# Side-chain swaps in an antibody Fv designed against a periplasmic protein

The target is a periplasmic protein from Gammaproteobacteria.

Target sequence (residues named without a prefix): MKKLIAIIALLGFVSFAQANDSFVVNAKFYDDKNLIGSPTLVVNSNEEASVSVDNSYSFALTVTPIDDSTVSLATDLKLGGKHMAPSLVVELGKEASINLDGKELSVLVSKSIS

Starting Fv (heavy chain H: and light chain L:, each numbered sequentially): VH: QVQLVQSGAEVKKPGSSVKVSCKASGGTLYDSLVSWVRQAPGQGLEYLGYIVVKSDDTNYNEKFKGRVTITADKSTSTAYMELSSLRSEDTAVYYCARYRLRTRGRGGNREVWGQGTMVTVSS VL: DVVMTQSPLSLPVTLGQPASISCRSSQSLDLSDGDTRLNWFQQRPGQSPRRLIYKVSNRDSGVPDRFSGSGSGTDFTLKISRVEAEDVGVYYCMQSTFLPFTFGQGTKLEIK

The two are predicted to dock like this:
């Protein structure tokens, strides 16, 4: 842990290699303004999480932190025969919504302390 | 005040690779996102990718089909962009740009650009 | 990818007169209650790009008050209230909401 010594903090000599943060993701999927699904996922940073409901939707995402309040999202949503896979930069605690041809993906990402 | 100094111009043959360096002076890159942008002669700006230096997390423009690799050396405060399988269309000025990331108690998001590195690909 | 389309591509302006540059995105850059990440850059002849405006309307440090940005959704505008000789160069809009980040084609501002 040679870099710990170079960055010495009052927390002693504990070096943090980047610990995986966890996030709580509240998602909502709309088809022509009708709510189709509203799953909540708990995800570790840089690890894909997914959920699906037969004959309704499949949703996968990866959350990658950028800074203390901003993350990069990679998403994959299959909804009503349509496939959307947006990747975007969002702020923690602020809802982000994307609408493509009447299909809407809304996400709210919060940092999980546990 | 942080300045970004890039490596010198390069002339390359098709099929080879190039690695451009971007060194911070007067500060560190540790708390920064470093992006790479190129500009072909007489053309506009094109995003290649970024690295979050603290975490080594990267994002790449898929247009380059895995030909681009972005790395950083925290100890020397230097970021690198490597472009492989070069073609004549890759002839451009390559810029690094640094964006200081928000942390508790800091408000700055100051963007600083390197001077650019001309890469010429010709047979 | 989000396509950013600028208008005009060439903008001759008389010194002291206003200038206006339009930028349109192929999809909305507005997130629900999040900030819209639409940026404006200036590239003077022979120089590296410089960010002027971030998040639609916020001027970067050291950017003169004569530069202003506005817009929402898919339509954004950079205005220069009174063009000065040092404003000559190419102006780019850039969105940093969706990955990959994308630039407009550029608007060359010239003094006529």

Every structure and effect described here is predicted, and none rests on a binding measurement.

## The surroundings of Ile66, Asp68 and Ser87

The first variant is H:Tyr99Arg + H:Arg104Phe + L:Asp30Leu. In the starting design, H:Tyr99 has no stable target contact, the backbone of H:Arg104 hydrogen-bonds to Asp68, and L:Asp30 grazes Ser97. The modelled interaction gets stronger, and this variant becomes the current lead. H:Arg99 lightly touches Ile66 and Asp67, H:Phe104 brushes Asp68, and L:Leu30 has no steady partner. Nearby, H:Tyr50 gains contact with Ile66, while H:Arg102 loses hydrogen bonds to Asp67 and Ser69. A positive charge near Asp67 plausibly helps, but the combined swaps prevent assigning credit.

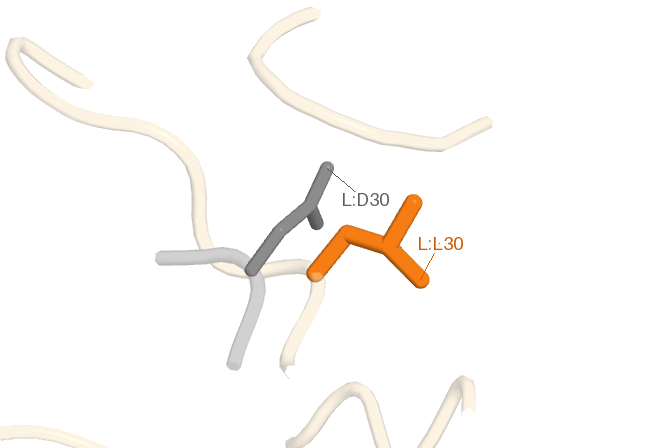
The L:Asp30Leu site, with the old side chain gray and the new one orange; target residues, blue in other close-ups, are too distant to be drawn. Each close-up shows one of several predicted models, with close polar atoms joined by dashes; the discussion ignores those that don't recur across predictions.

L:Leu99Tyr changes a CDR-L3 residue that lies against Ser87, Leu88 and Val89 and pairs its backbone with that of Ser87. The variant is expected to be a much weaker binder. Tyrosine keeps those contacts and adds a hydrogen bond to Ser72, but H:Tyr50 loses its packing with Ile66, as does L:Ser32 with Glu95. The larger ring may disturb the fit elsewhere.

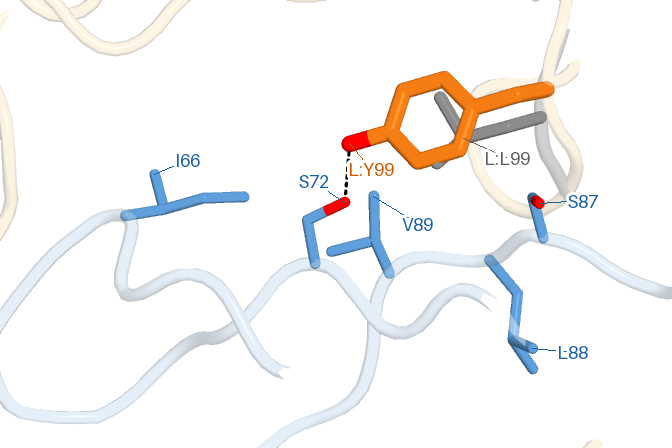
L:Leu99Tyr beside target Ile66, Ser72, Ser87, Leu88 and Val89.

In CDR-H2, H:Val52Ile enlarges a side chain resting on Ile66. The modelled interaction is essentially unchanged, so valine stays. Isoleucine also meets Ile66, which gains contact with H:Leu101 and loses it with H:Tyr50. Either branched hydrophobic residue seems adequate here.

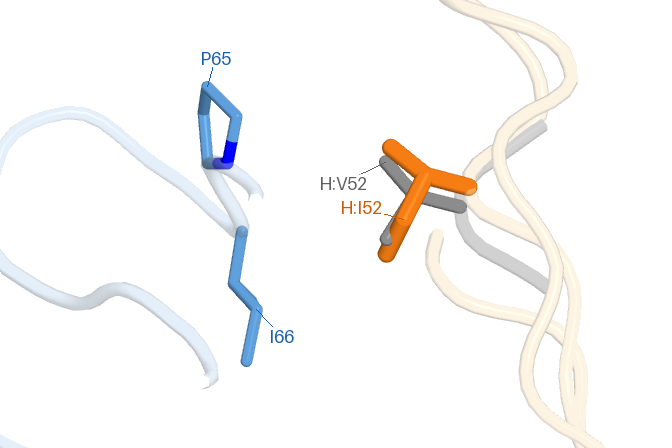
H:Val52Ile next to target Pro65 and Ile66.

## The patch of Leu88, Ala96 and Ile98

L:Leu31Ile moves the branch point of a CDR-L1 side chain that contacts Ala96. This variant is expected to be a much stronger binder and becomes the current lead. Isoleucine reaches both Leu88 and Ala96, and its backbone hydrogen-bonds to that of Ser97. The backbone of L:Asp33 also gains a bond to Lys94, although L:Ser32 loosens its contact with Glu95. Branching close to the main chain favors extended conformations, which may help the loop pair with the target strand.

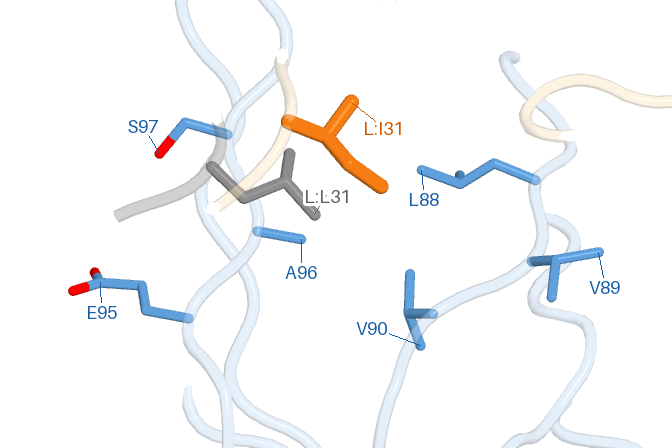
L:Leu31Ile among target residues including Leu88, Ala96 and Ser97.

The next variant is H:Asp56Trp + L:Ile31Ser + L:Phe98Asn. H:Asp56 has no stable partner, whereas L:Ile31 engages Leu88, Ala96 and Ser97, and L:Phe98 covers Leu88 and Ile98. The modelled interaction gets much weaker. The Fv cannot be placed reliably, so its new contacts are unknown. Putting small polar groups over a hydrophobic patch is a likely cause, though the tryptophan may also contribute.

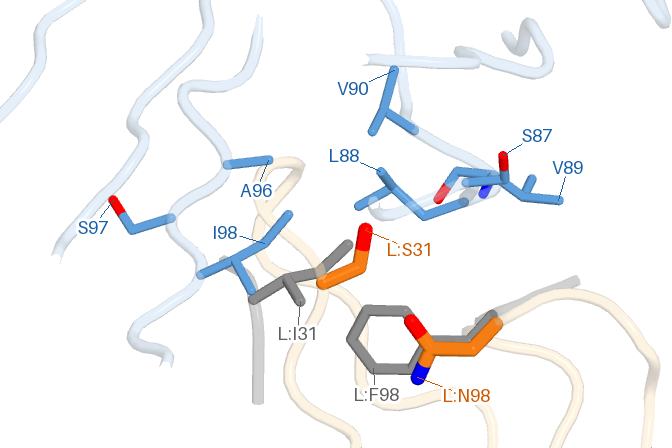
L:Ile31Ser + L:Phe98Asn laid onto the earlier design's pose, near target Leu88, Ala96, Ser97 and Ile98.

## The acidic sites at Asp67, Asp68 and Glu91

H:Arg102Phe replaces a CDR-H3 arginine that only skims Asp67 and Ser69. A weaker binder is expected. The phenylalanine makes just a glancing contact with Asp68. Arginine may supply a longer-range attraction to these acidic residues that a neutral ring cannot.

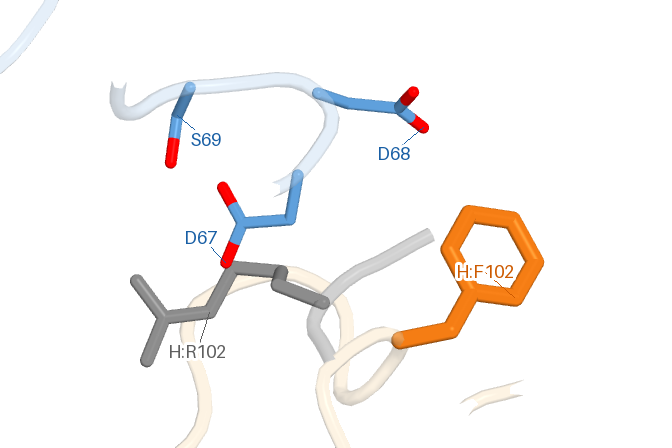
H:Arg102Phe with target Asp67, Asp68 and Ser69.

L:Asp35Ser removes a CDR-L1 carboxylate that sits against Glu91 despite their like charges. The modelled interaction becomes far weaker. Serine hardly reaches Glu91, L:Ile31 loses Leu88 and its backbone pairing with Ser97, and L:Asp33 loses its bond to Lys94. The aspartate may support the shape of the loop, a role that would outweigh any repulsion.

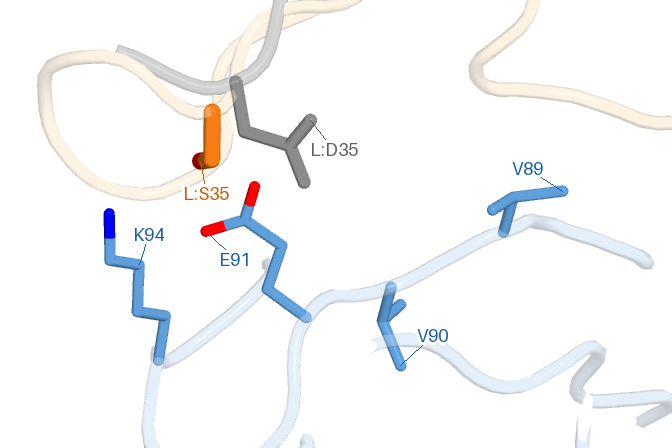
L:Asp35Ser facing target Val89, Val90, Glu91 and Lys94.

H:Arg102Val puts a small branched residue in place of the arginine bordering Asp67 and Ser69. The result is expected to be a weaker binder. Valine brushes Asp68, and H:Val52 loses its contact with Ile66. Since both a large and a small hydrophobic replacement fall short, the lost charge is a likelier explanation than size.

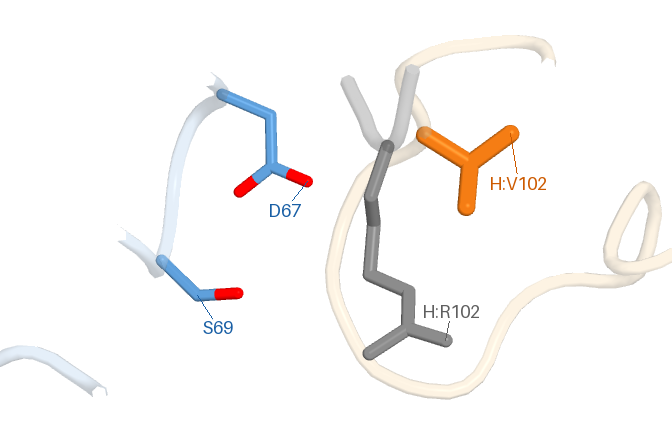
H:Arg102Val near target Asp67 and Ser69.

H:Phe104Arg restores the starting residue where phenylalanine now has no steady target contact. The modelled interaction strengthens, making this variant the current lead. Arginine itself only grazes Asp68, but H:Arg99 gains a salt bridge with Asp67, H:Leu101 pairs its backbone with that of Asp68, and H:Tyr50 settles against Ile66. Added positive charge probably helps seat CDR-H3 on the acidic loop. This also suggests that the first variant improved in spite of its swap at H:104.

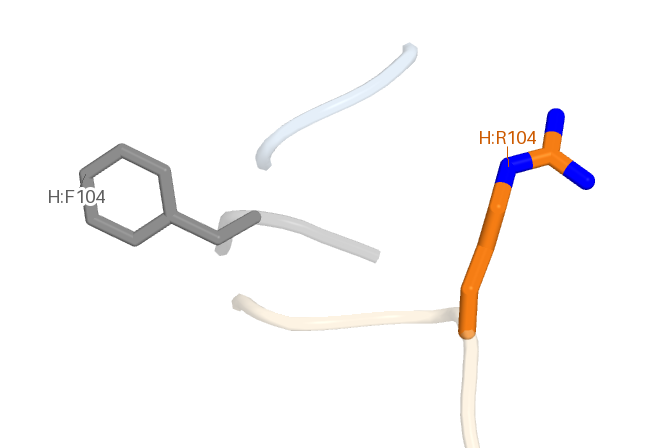
H:Phe104Arg with the old binder laid onto the new pose and no target residue near enough to draw.

H:Leu101Phe alters the residue that lies against Asp67 and shares a backbone hydrogen bond with Asp68. This variant is expected to be a weaker binder. The ring contacts Ile66 and Asp67, but the backbone bond disappears, along with the bonds from H:Thr103 to Asp68 and the contact of H:Tyr50 with Ile66. The extra bulk appears to shift the loop away from its polar partners.

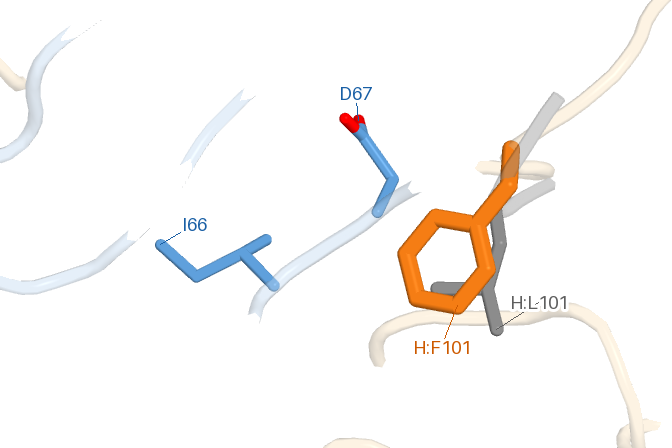
H:Leu101Phe alongside target Ile66 and Asp67.

H:Leu101Ile + H:Thr103Lys + L:Arg37Leu spans both acidic sites. H:Leu101 engages Asp67 and Asp68, H:Thr103 touches Asp67 and hydrogen-bonds to Asp68 and Ser69, and L:Arg37 rests on Val89 while forming a salt bridge with Glu91. The modelled interaction weakens. H:Ile101 preserves the leucine's contacts, but H:Lys103 merely brushes Asp68, and L:Leu37 retains only Val89. The lost polar bonds are the likely cost, although no swap is isolated. Positive charge near the acidic loop evidently does not guarantee a salt bridge.

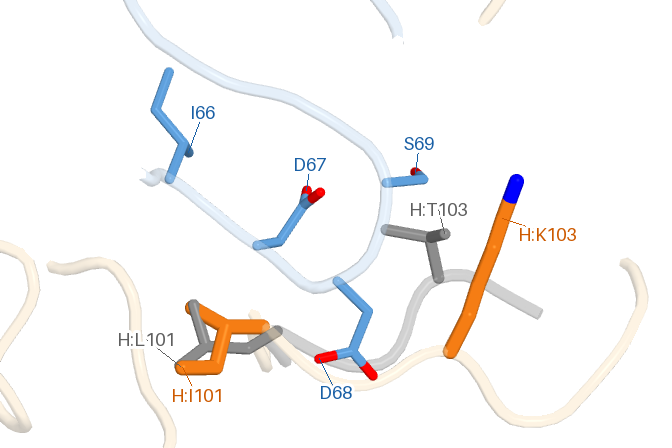
H:Leu101Ile + H:Thr103Lys with target Ile66, Asp67, Asp68 and Ser69.

## The light-chain loops and CDR-H1

In H:Thr103Leu + L:Ile31Phe + L:Lys55Asn, the residues replaced are the threonine bonded to Asp68 and Ser69, the isoleucine on Leu88, Ala96 and Ser97, and a CDR-L2 lysine salt-bridged to Glu91. A far weaker binder is expected. No dependable model of the complex emerges. Lost hydrogen bonds, crowding at L:31 and the missing charge are all plausible causes that this variant cannot separate.

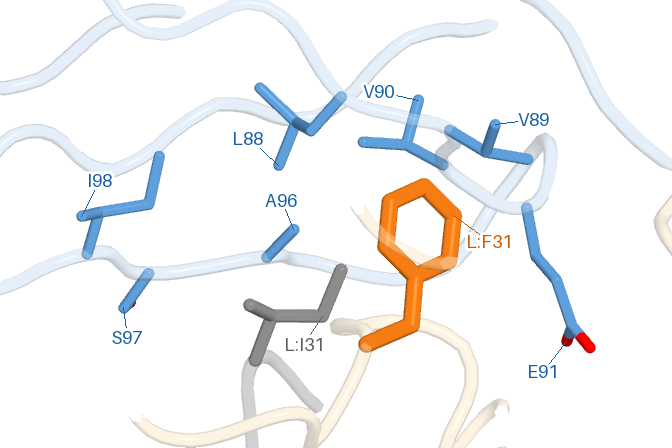
L:Ile31Phe laid onto the earlier design's pose, among target residues including Leu88, Ala96 and Ser97.

L:Asp33Asn neutralizes a residue whose backbone hydrogen-bonds to Lys94. The modelled interaction gets much weaker. Asparagine, although nearly the same size, holds no stable target contact. The carboxylate may attract Lys94 or stabilize the loop, but the contacts alone do not explain so large an effect.

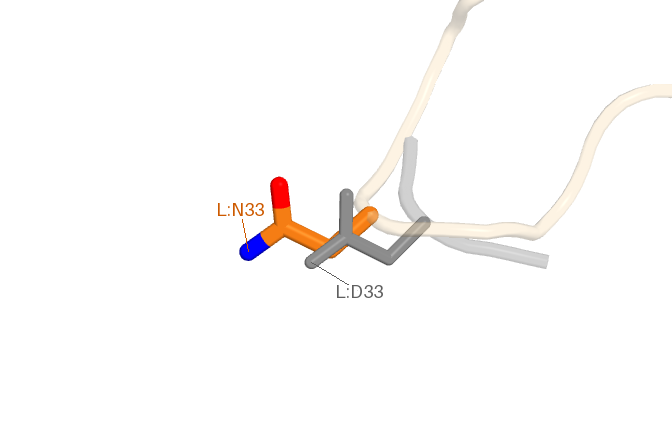
The L:Asp33Asn site, with no target residue close enough to appear.

L:Phe98Trp enlarges the aromatic ring covering Leu88 and Ile98. The variant is expected to bind about as well as the current lead, which keeps its phenylalanine. Tryptophan meets the same residues, suggesting that the patch accepts a larger ring without profiting from it.

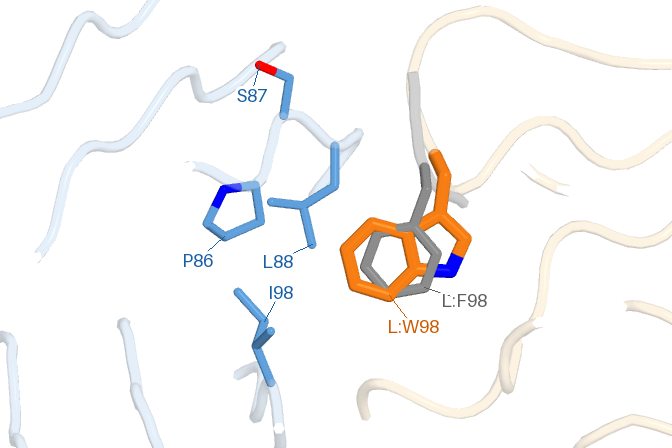
L:Phe98Trp beside target Pro86, Ser87, Leu88 and Ile98.

H:Leu33Gly removes a CDR-H1 side chain in marginal contact with Ile66. The modelled interaction weakens sharply, and the position of the Fv on the target becomes uncertain. So slight a contact cannot readily account for this. Leucine may brace the neighboring loops, or glycine may make CDR-H1 too flexible.

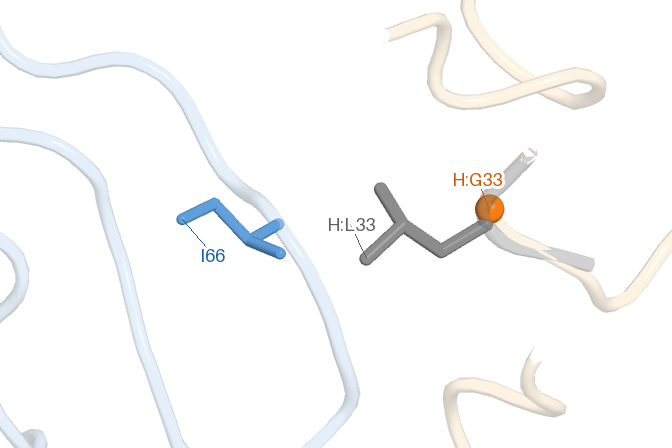
H:Leu33Gly laid onto the earlier design's pose, next to target Ile66.

L:Ser32Tyr introduces a ring where serine lightly touches Lys94, Glu95 and Ala96. This variant is expected to be a weaker binder. Tyrosine lies against Lys94 and Ala96, but across the interface H:Tyr50 loses Ile66, H:Leu101 loses its backbone bond with Asp68, and H:Thr103 loses Asp67. A local gain may thus tilt the Fv at the heavy chain's expense.

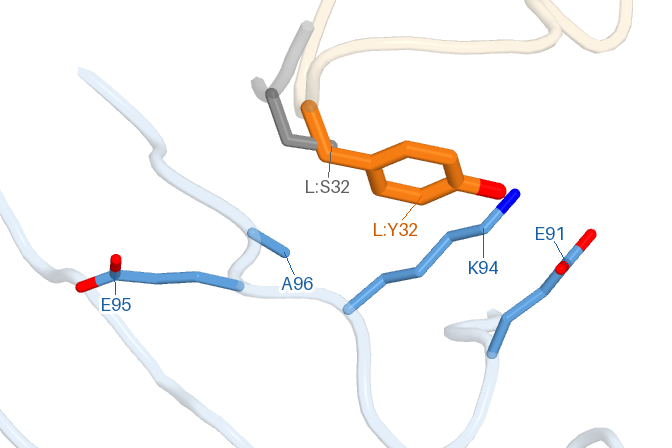
L:Ser32Tyr with target Glu91, Lys94, Glu95 and Ala96.

L:Asp35Thr places a neutral, branched residue where aspartate sits against Glu91. The modelled interaction gets weaker, though less severely than with serine. Threonine stays against Glu91 and hydrogen-bonds to Lys94, while the backbone of L:Asp33 loses its own bond to that lysine. Both replacements of L:Asp35 break this bond, consistent with a role in shaping the loop, and threonine's retained packing may soften the loss.

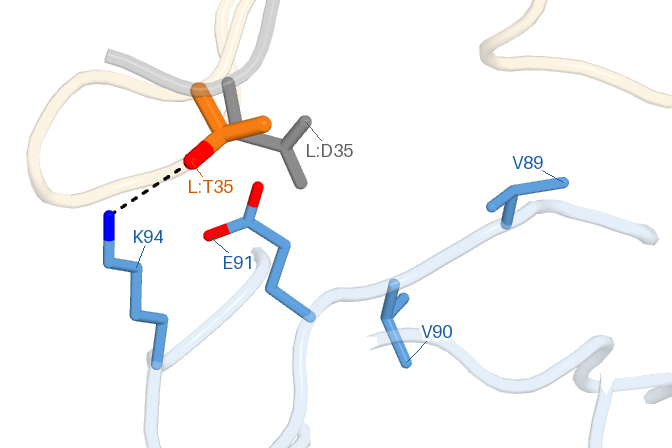
L:Asp35Thr near target Val89, Val90, Glu91 and Lys94.

## The interface as a whole

The best design of the series carries H:Tyr99Arg + L:Asp30Leu + L:Leu31Ile, with H:Arg104 restored. Its interface is modelled with confidence, and it is expected to be a much stronger binder than the start.

Final Fv: VH: QVQLVQSGAEVKKPGSSVKVSCKASGGTLYDSLVSWVRQAPGQGLEYLGYIVVKSDDTNYNEKFKGRVTITADKSTSTAYMELSSLRSEDTAVYYCARRRLRTRGRGGNREVWGQGTMVTVSS VL: DVVMTQSPLSLPVTLGQPASISCRSSQSLLISDGDTRLNWFQQRPGQSPRRLIYKVSNRDSGVPDRFSGSGSGTDFTLKISRVEAEDVGVYYCMQSTFLPFTFGQGTKLEIK

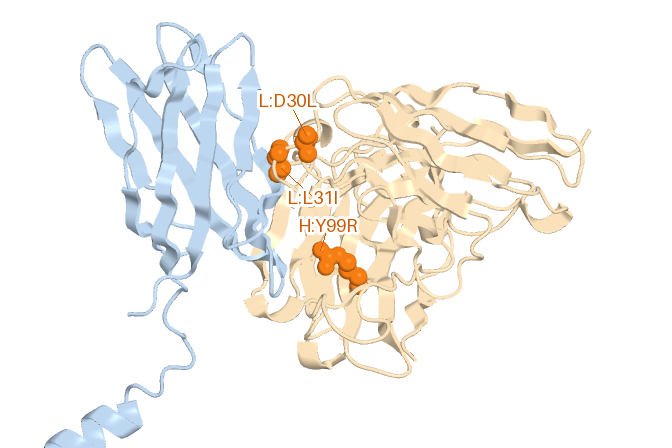
The final complex, with the target pale blue, the binder pale orange and the side chains that differ from the start as orange spheres.

The predictions favor a light chain that pairs with the target's backbone while covering its hydrophobic side chains. L:Ile31, L:Thr97 and L:Leu99 make main-chain hydrogen bonds with Ser97, Val89 and Ser87, respectively, and L:Phe101 rests on Val89. Isoleucine at L:31 gives the largest predicted gain from a single swap. Leucine is preferred to tyrosine at L:99, while L:98 accepts phenylalanine or tryptophan.

Around Asp67 and Asp68, the predictions favor a positively charged CDR-H3, with arginine at H:102 and H:104 and probably at H:99, whose swap is never tested alone. H:Leu101 and H:Thr103 supply the hydrogen bonds to Asp68. Nearby, H:Tyr50 and H:Val52 cover Ile66, and H:Asp57 bonds to Asn46. Glu91 is met by the basic side chains of L:Arg37 and L:Lys55.

The predictions disfavor aromatic bulk at L:32, L:99 and H:101, where new local contacts come with losses elsewhere. They also argue against replacing a residue merely because its contacts look slight or unfavorable: H:Leu33, L:Asp33 and even L:Asp35, beside the like charge of Glu91, are all preferred to the replacements tried.